User: How can a nanobody grip a site that mixes charged side chains, greasy patches and exposed backbone? The target is a DUF309 domain-containing protein from Bacteroidota.

Target sequence: MKTLNDDSEFYEALQKQFPPAEWPLSLQALWYAANKNWKASHEIAQDLNTVIGSWIHAHLHRVEGDAYNAGYWYSRAKRPFAKNDFDEELHEILNYAIQVSY

Starting nanobody: ELQLVESGGGLVQAGGSLTVSCAASGFLLRIYDVGWSRQAPGKERELVAMITSGGSTKYADTVEGRFTISRDNAKNTLYLQMNSLKPEDTAMYYCVAIYTIETTNRIVEKDYWGQGTQVTVSG

Here is the predicted structure of the unmutated complex.
């Protein structure tokens, strides 16, 4: 079942105080990262054993400057170590999440 | 692409009013500290007005009482209403968005700037 049709629904939800509870945990983790709540995002992402979860986890470690852990999780996500702006990477992860969810 | 695009600048007579606006794309202004900075020729940039993510506003002494910053979250747009304009308000006005991320290892601070919109106040 498709959670999001496009990124506008995600950005609209960012205006809320909390992520929609019915969203998959990966989207909830992205919601917290986009709202600049690193700790809440990491608490969710660290236990997600999926490509998206590993990519969010890698992103969070890159944000904190932990290159060794970031590299490990980029490898688990099968992605190169990102060098773009943090918000640009979040947008890329979101687009991937929308595409794989149909 | 993350962008801040200012508009609404122009030529106005002293004592007049002008509103400049800043449209954001690629991120929500609501979750950032956002504001206006200005730079007159040959001078350093000056922070004019700021509205925090929590809604608090702050103004430079030189514009307090004359300028009003506001944010329309539904349109993802920041405004600066400038009243009682003076020739010394002539400057390029830049929209700025600032965010801070507290992580376990460090505090990350970044800012994004627009290209600016020129405001010219003639005497």
């Amino acid at each position: 079942m498709k959670t999001l049709n496009d990124d506008s629904e995600f950005y609209e939800a960012l205006q809320k105080q909390f992520p929609p509870a019915e969203w998959p945990l990966s989207l909830q983790a992205l919601w917290y990262a986009a709202n600049k709540n690193w700790k809440a995002s990491h608490e969710i992402a660290q236990d997600l054993n999926t490509v998206i979860g590993s990519w969010i986890h890698a992103h969070l470690h890159r944000v904190e400057g932990d290159a060794y852990n970031a590299g490990y999780w980029y490898s688990r996500a099968k992605r190169p170590f990102a060098k773009n702006d943090f918000d640009e990477e979040l947008h890329e992860i979101l687009n991937y999440a929308i595409q794989v969810s149909y | 692409e993350l962008q801040l695009v200012e508009s609404g600048g122009g030529l106005v007579q002293a004592g007049g009013s002008l509103t400049v606006s800043c449209a954001a794309s690629g991120f929500l202004l609501r979750i950032y500290d956002v504001g206006w900075s200005r730079q007159a020729p040959g001078k350093e940039r000056e922070l004019v007005a700021m509205i925090t993510s929590g809604g608090s506003t702050k103004y430079a002494d030189t514009v307090e009482g004359r300028f009003t910053i506001s944010r329309d979250n539904a349109k993802n747009t920041l405004y600066l209403q400038m009243n009682s304009l003076k020739p010394e308000d002539t400057a390029m006005y830049y929209c700025v968005a600032i965010y801070t991320i507290e992580t376990t290892n460090r505090i990350v601070e970044k800012d994004y700037w627009g290209q600016g919109t020129q405001v010219t106040v003639s005497g």

Model: It has to cover nonpolar surface while giving polar groups partners to replace the water they lose. All structures and binding changes here are computed, and none is confirmed by measurement. Mutations are in the binder, and each variant is compared with the reference, the best design so far. Numbering runs sequentially along each chain rather than following an antibody scheme.

User: Does binding rise after Arg106→Ile in CDR3?

Model: No, predicted binding falls. A positive side chain becomes a branched hydrocarbon, but neither design docks reliably, so contacts cannot explain the drop.

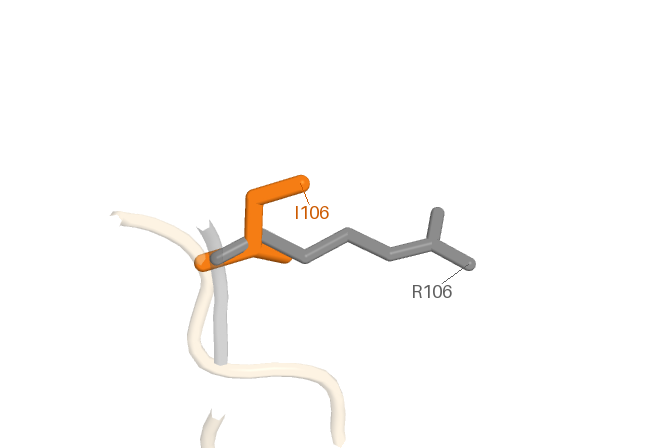
Arg106→Ile is overlaid with the old side chain gray and the new orange; target residues, blue in other close-ups, are too distant to appear. The close-ups each come from a single predicted structure, whose polar contacts are dashed; the text follows the consensus of the predictions, so the two can differ.

User: Summarise what Arg106→Leu does to binding.

Model: Binding is predicted to weaken. Leucine also removes the charge, which may matter, although the binder's placement remains uncertain.

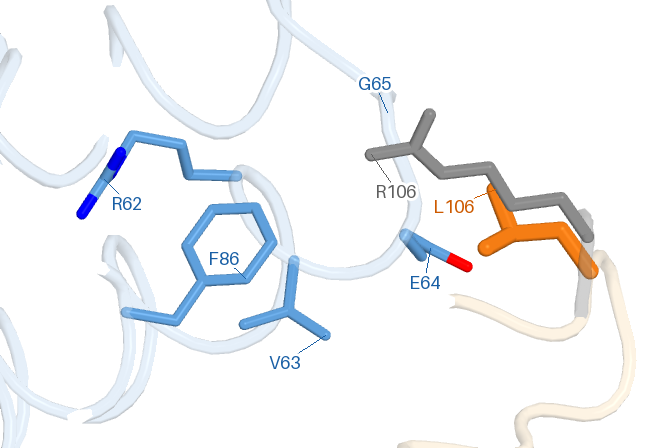
Arg106→Leu with target Arg62, Val63 and Glu64.

User: Should I expect Ile101→Leu, also in CDR3, to leave binding intact or change it?

Model: Expect a change for the worse. Only the side chain's branching differs, and without a dependable structure the reason is unclear. The start remains the reference.

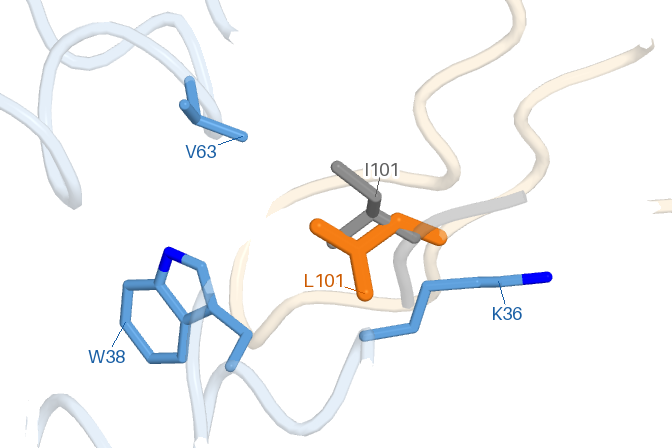
Ile101→Leu with target Lys36, Trp38 and Val63.

User: Does Leu28→Thr in CDR1 sacrifice binding strength?

Model: No, predicted strength improves. The binder now takes a defined position, with Thr28 against target Tyr11. A smaller, partly polar side chain may fit better beside that ring. This variant becomes the reference.

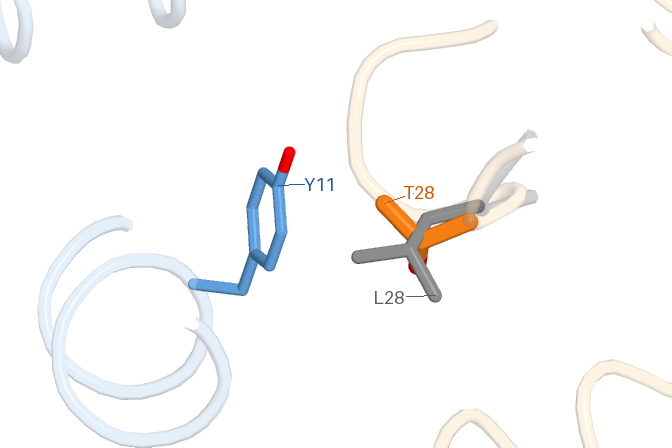
Leu28→Thr, overlaid beside target Tyr11.

User: Predict the consequence of Phe27→Met for target engagement.

Model: Stronger engagement is expected. In CDR1, Phe27 touches target Glu88 and His91, whereas Met27 touches only His91. Elsewhere, binder Ile101 gains contact with target Val63, so flexible methionine may let the loops settle better. Met27 is carried forward.

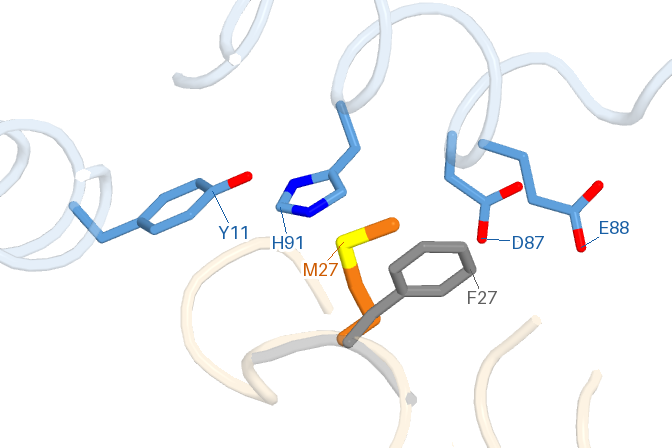
Phe27→Met with target Glu88 and His91.

User: Determine whether binding rises after Arg106→Asp.

Model: No, computed binding falls sharply. Arg106 lies against target Glu64 and hydrogen-bonds to the backbone of target Arg62, Val63 and Glu64, at a helix end. Short, negative aspartate cannot donate such bonds to carbonyl oxygens, which may be why the variant has no clear binding position.

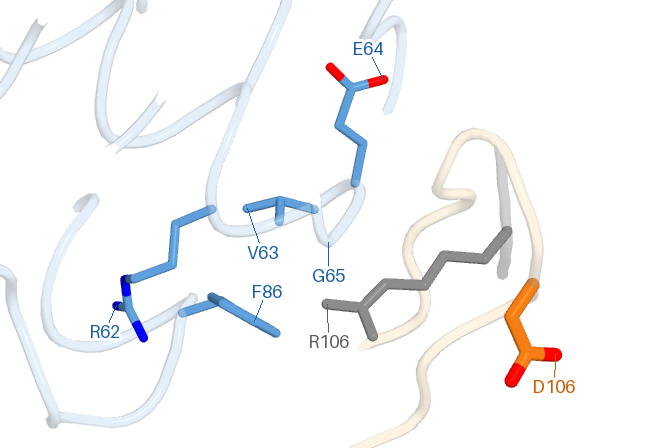
Arg106→Asp, overlaid beside target Arg62, Val63 and Glu64.

User: What is the binding consequence of Tyr32→Thr in CDR1?

Model: Greatly reduced binding is predicted. Tyr32 rests against target Asp87 and hydrogen-bonds to it, while the variant cannot be placed reliably. Threonine keeps a hydroxyl but probably lacks the reach.

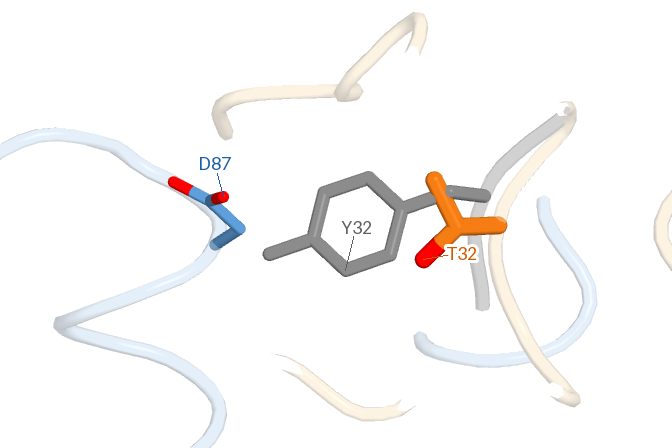
Tyr32→Thr, overlaid beside target Asp87.

User: Should Arg30→Leu, Tyr99→Arg and Ile101→Ala together leave binding intact or change it?

Model: They change predicted binding much for the worse, leaving no trustworthy complex. In the reference, CDR1's Arg30 touches target Leu14 and hydrogen-bonds to its backbone. In CDR3, Tyr99 meets target Lys36, Phe86 and Asp87, and Ile101 meets target Lys36, Trp38 and Val63. All three change character, so none can be singled out.

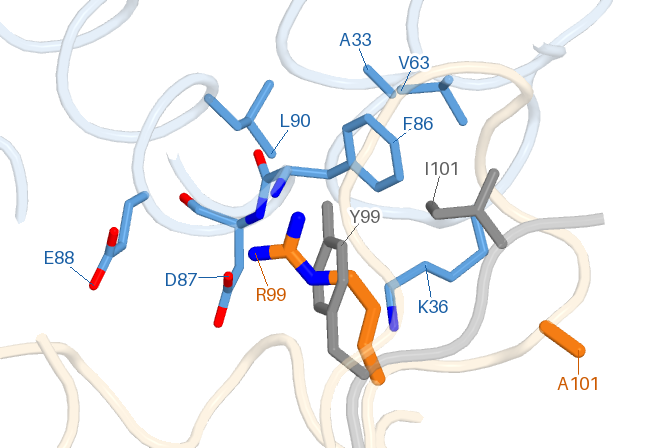
Tyr99→Arg and Ile101→Ala, overlaid beside target Lys36, Val63, Phe86 and Asp87.

User: Does Ile31→Thr in CDR1 cost binding strength?

Model: Yes, the modelled loss is large. Ile31 leans on target Tyr11, and its backbone hydrogen-bonds to target Lys36. Thr31 also bonds to Lys36 but trades Tyr11 for target Asn35. Binder Met27 and Thr28 lose their contacts too, suggesting that isoleucine holds the loop in place. New contacts with target Gln15 and Asp85 apparently do not compensate.

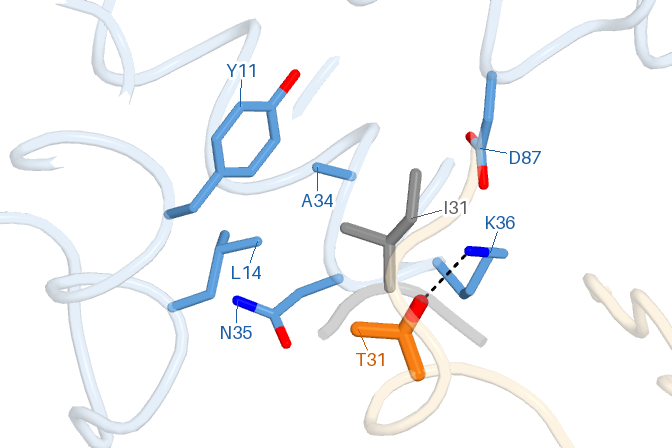
Ile31→Thr with target Tyr11, Asn35 and Lys36.

User: How is Thr100→Val in CDR3 likely to affect engagement?

Model: Far weaker engagement is predicted, with no settled docking. Valine swaps a hydroxyl for a methyl, but Thr100 only grazes target Lys36, so the contacts do not explain this loss.

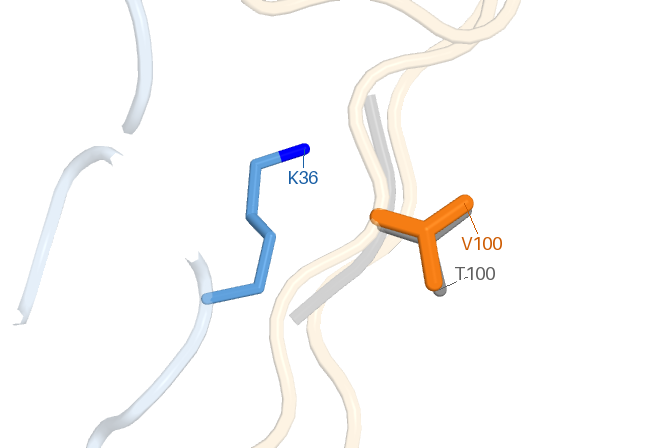
Thr100→Val, overlaid beside target Lys36.

User: Does binding rise after Tyr99→Trp, Thr100→Arg and Asn105→Thr in CDR3?

Model: Yes, predicted binding rises. Trp99 keeps tyrosine's contacts with target Lys36, Phe86 and Asp87, and Arg100, like threonine, just brushes Lys36. Asn105 touches and hydrogen-bonds to target Glu64, whereas Thr105 bonds to its backbone. Binder Ile101 loses target Val63. The broader tryptophan ring may help, but no variant isolates it. All three mutations enter the reference.

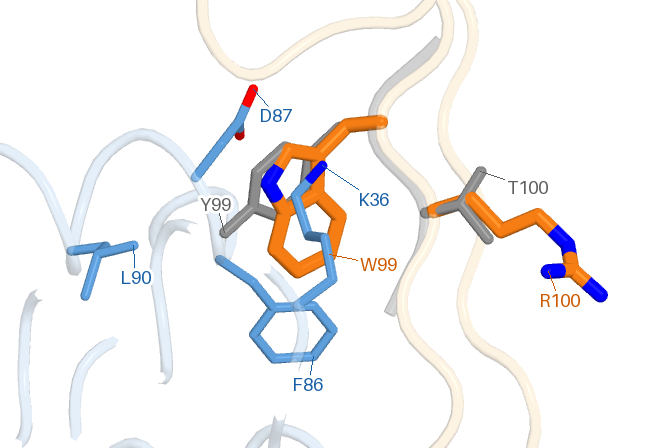
Tyr99→Trp and Thr100→Arg with target Lys36, Phe86 and Asp87.

User: Summarise the effect of Ile101→Glu.

Model: Computed binding is much reduced, and the binder's position becomes uncertain. Ile101 sits against target Lys36 and Trp38. Although the lysine offers an opposite charge, stripping water from a carboxylate beside tryptophan probably costs too much.

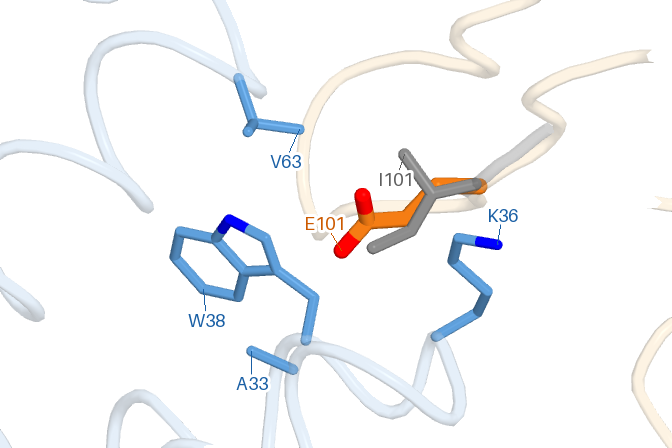
Ile101→Glu with target Lys36, Trp38 and Val63.

User: Would Ile101→Trp leave binding intact or change it?

Model: Expect it to stay about the same. Trp101 keeps target Lys36 and Trp38, adds target Ala33, Leu60 and Val63, and hydrogen-bonds to the Lys36 backbone. Binder Arg100 and Arg106 also gain contacts. However, binder Thr103 and Thr104 come away from Trp38, and Thr103 from Val63, so gains and losses may cancel. The reference keeps Ile101.

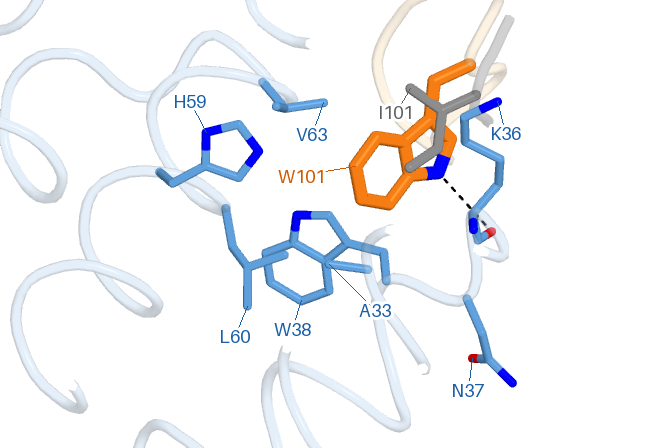
Ile101→Trp with target Ala33, Lys36, Trp38, Leu60 and Val63.

User: Does Thr104→Ser in CDR3 sacrifice strength?

Model: No, predicted strength is roughly preserved. Both residues touch target Trp38 and hydrogen-bond to target Glu64, suggesting that threonine's methyl is dispensable. With no clear gain, Thr104 stays.

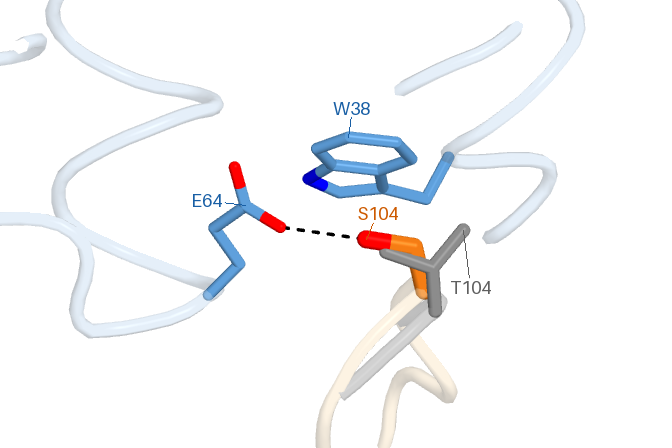
Thr104→Ser with target Trp38 and Glu64.

User: Predict what Tyr32→Met does to engagement.

Model: Much weaker engagement is expected, with no well-defined complex. Methionine is longer than threonine but offers target Asp87 neither a ring nor a hydroxyl. Together, the two replacements suggest that this position needs both reach and hydrogen bonding.

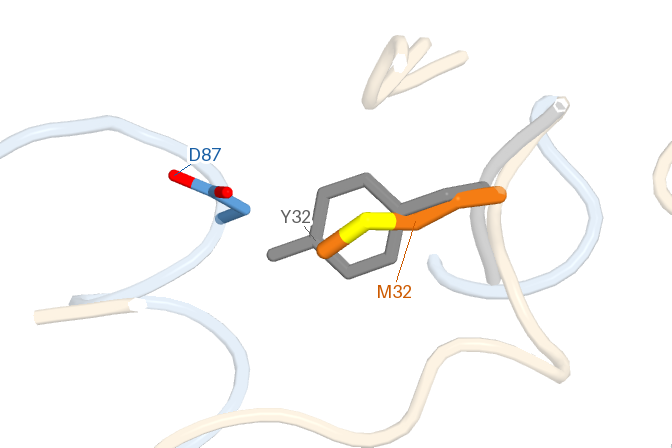
Tyr32→Met, overlaid beside target Asp87.

User: Determine whether binding rises after Ile31→Glu, Thr103→His and Thr104→Met.

Model: No, modelled binding falls steeply, and the docking is unreliable. Glutamate brings charge where Ile31 meets target Tyr11. Histidine adds bulk where Thr103 fits against target Trp38, Val63 and Glu64. Methionine lacks the hydroxyl that Thr104 offers Glu64. Any of these could contribute.

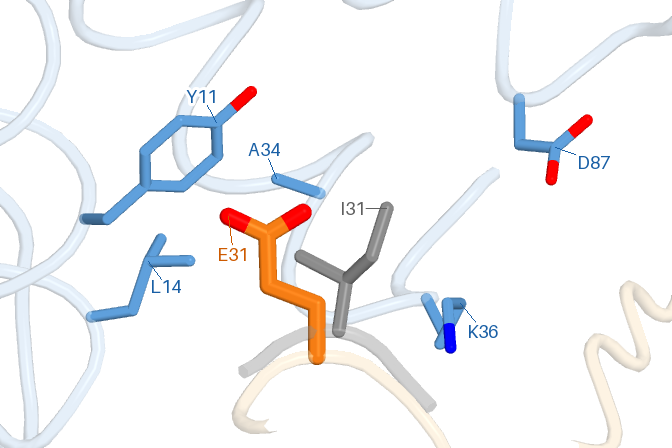
Ile31→Glu, overlaid beside target Tyr11 and Lys36.

User: What is the binding consequence of Arg106→Asp in the current reference?

Model: Predicted binding is again greatly reduced. Asp106 makes no lasting contact in place of arginine's bonds to the backbone of target Arg62, Val63 and Glu64. Binder Thr105 also loses its bond to Glu64, suggesting that the disruption spreads along the loop.

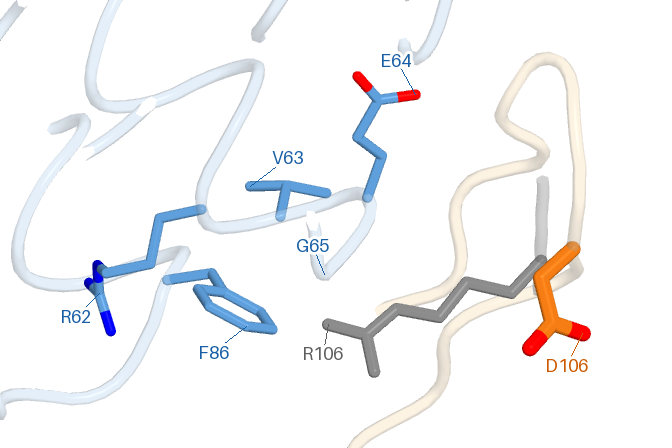
Arg106→Asp with target Arg62, Val63 and Glu64.

User: Which design ranks highest overall?

Model: The one carrying Phe27→Met, Leu28→Thr, Tyr99→Trp, Thr100→Arg and Asn105→Thr. It is predicted to bind far better than the start, with moderate confidence in its interface.

Final nanobody: ELQLVESGGGLVQAGGSLTVSCAASGMTLRIYDVGWSRQAPGKERELVAMITSGGSTKYADTVEGRFTISRDNAKNTLYLQMNSLKPEDTAMYYCVAIWRIETTTRIVEKDYWGQGTQVTVSG

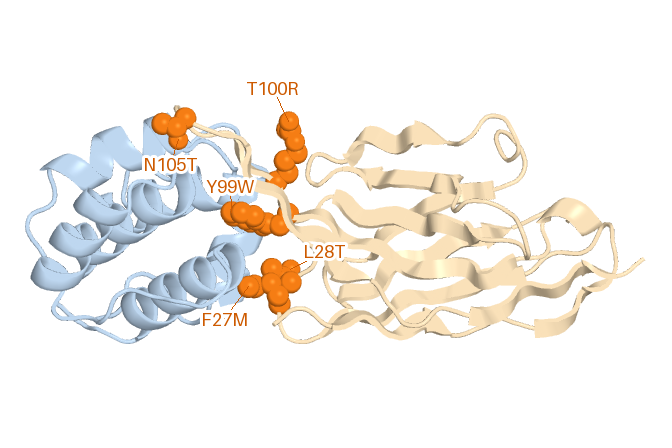
The final complex shows the target in pale blue, the binder in pale orange and side chains that differ from the start as orange spheres.

User: What does this target want from a binder?

Model: The predictions favor hydrogen-bond donors with reach: binder Arg106 for the target backbone from Arg62 to Glu64, and binder Tyr32 for target Asp87. They also favor nonpolar packing, with Ile31 on target Tyr11 and Ile101 on target Lys36 and Trp38. Tryptophan does about as well at 101, but leucine does worse in the starting design, so shape seems to count too.

In CDR1, they prefer flexible Met27 beside target His91 and small Thr28 beside target Tyr11. In CDR3, the favored design sets aromatic Trp99 against target Lys36, Phe86 and Asp87, and small hydroxyl-bearing residues at 103 to 105 around target Glu64. Trp99, Arg100 and Thr105 are supported only as a group.

The predictions argue against acidic residues at binder positions 101 and 106, aliphatic replacements for Arg106, threonine at 31, valine at 100 and giving up Tyr32. They also give no reason to add bulk that gains contacts only by displacing its neighbours.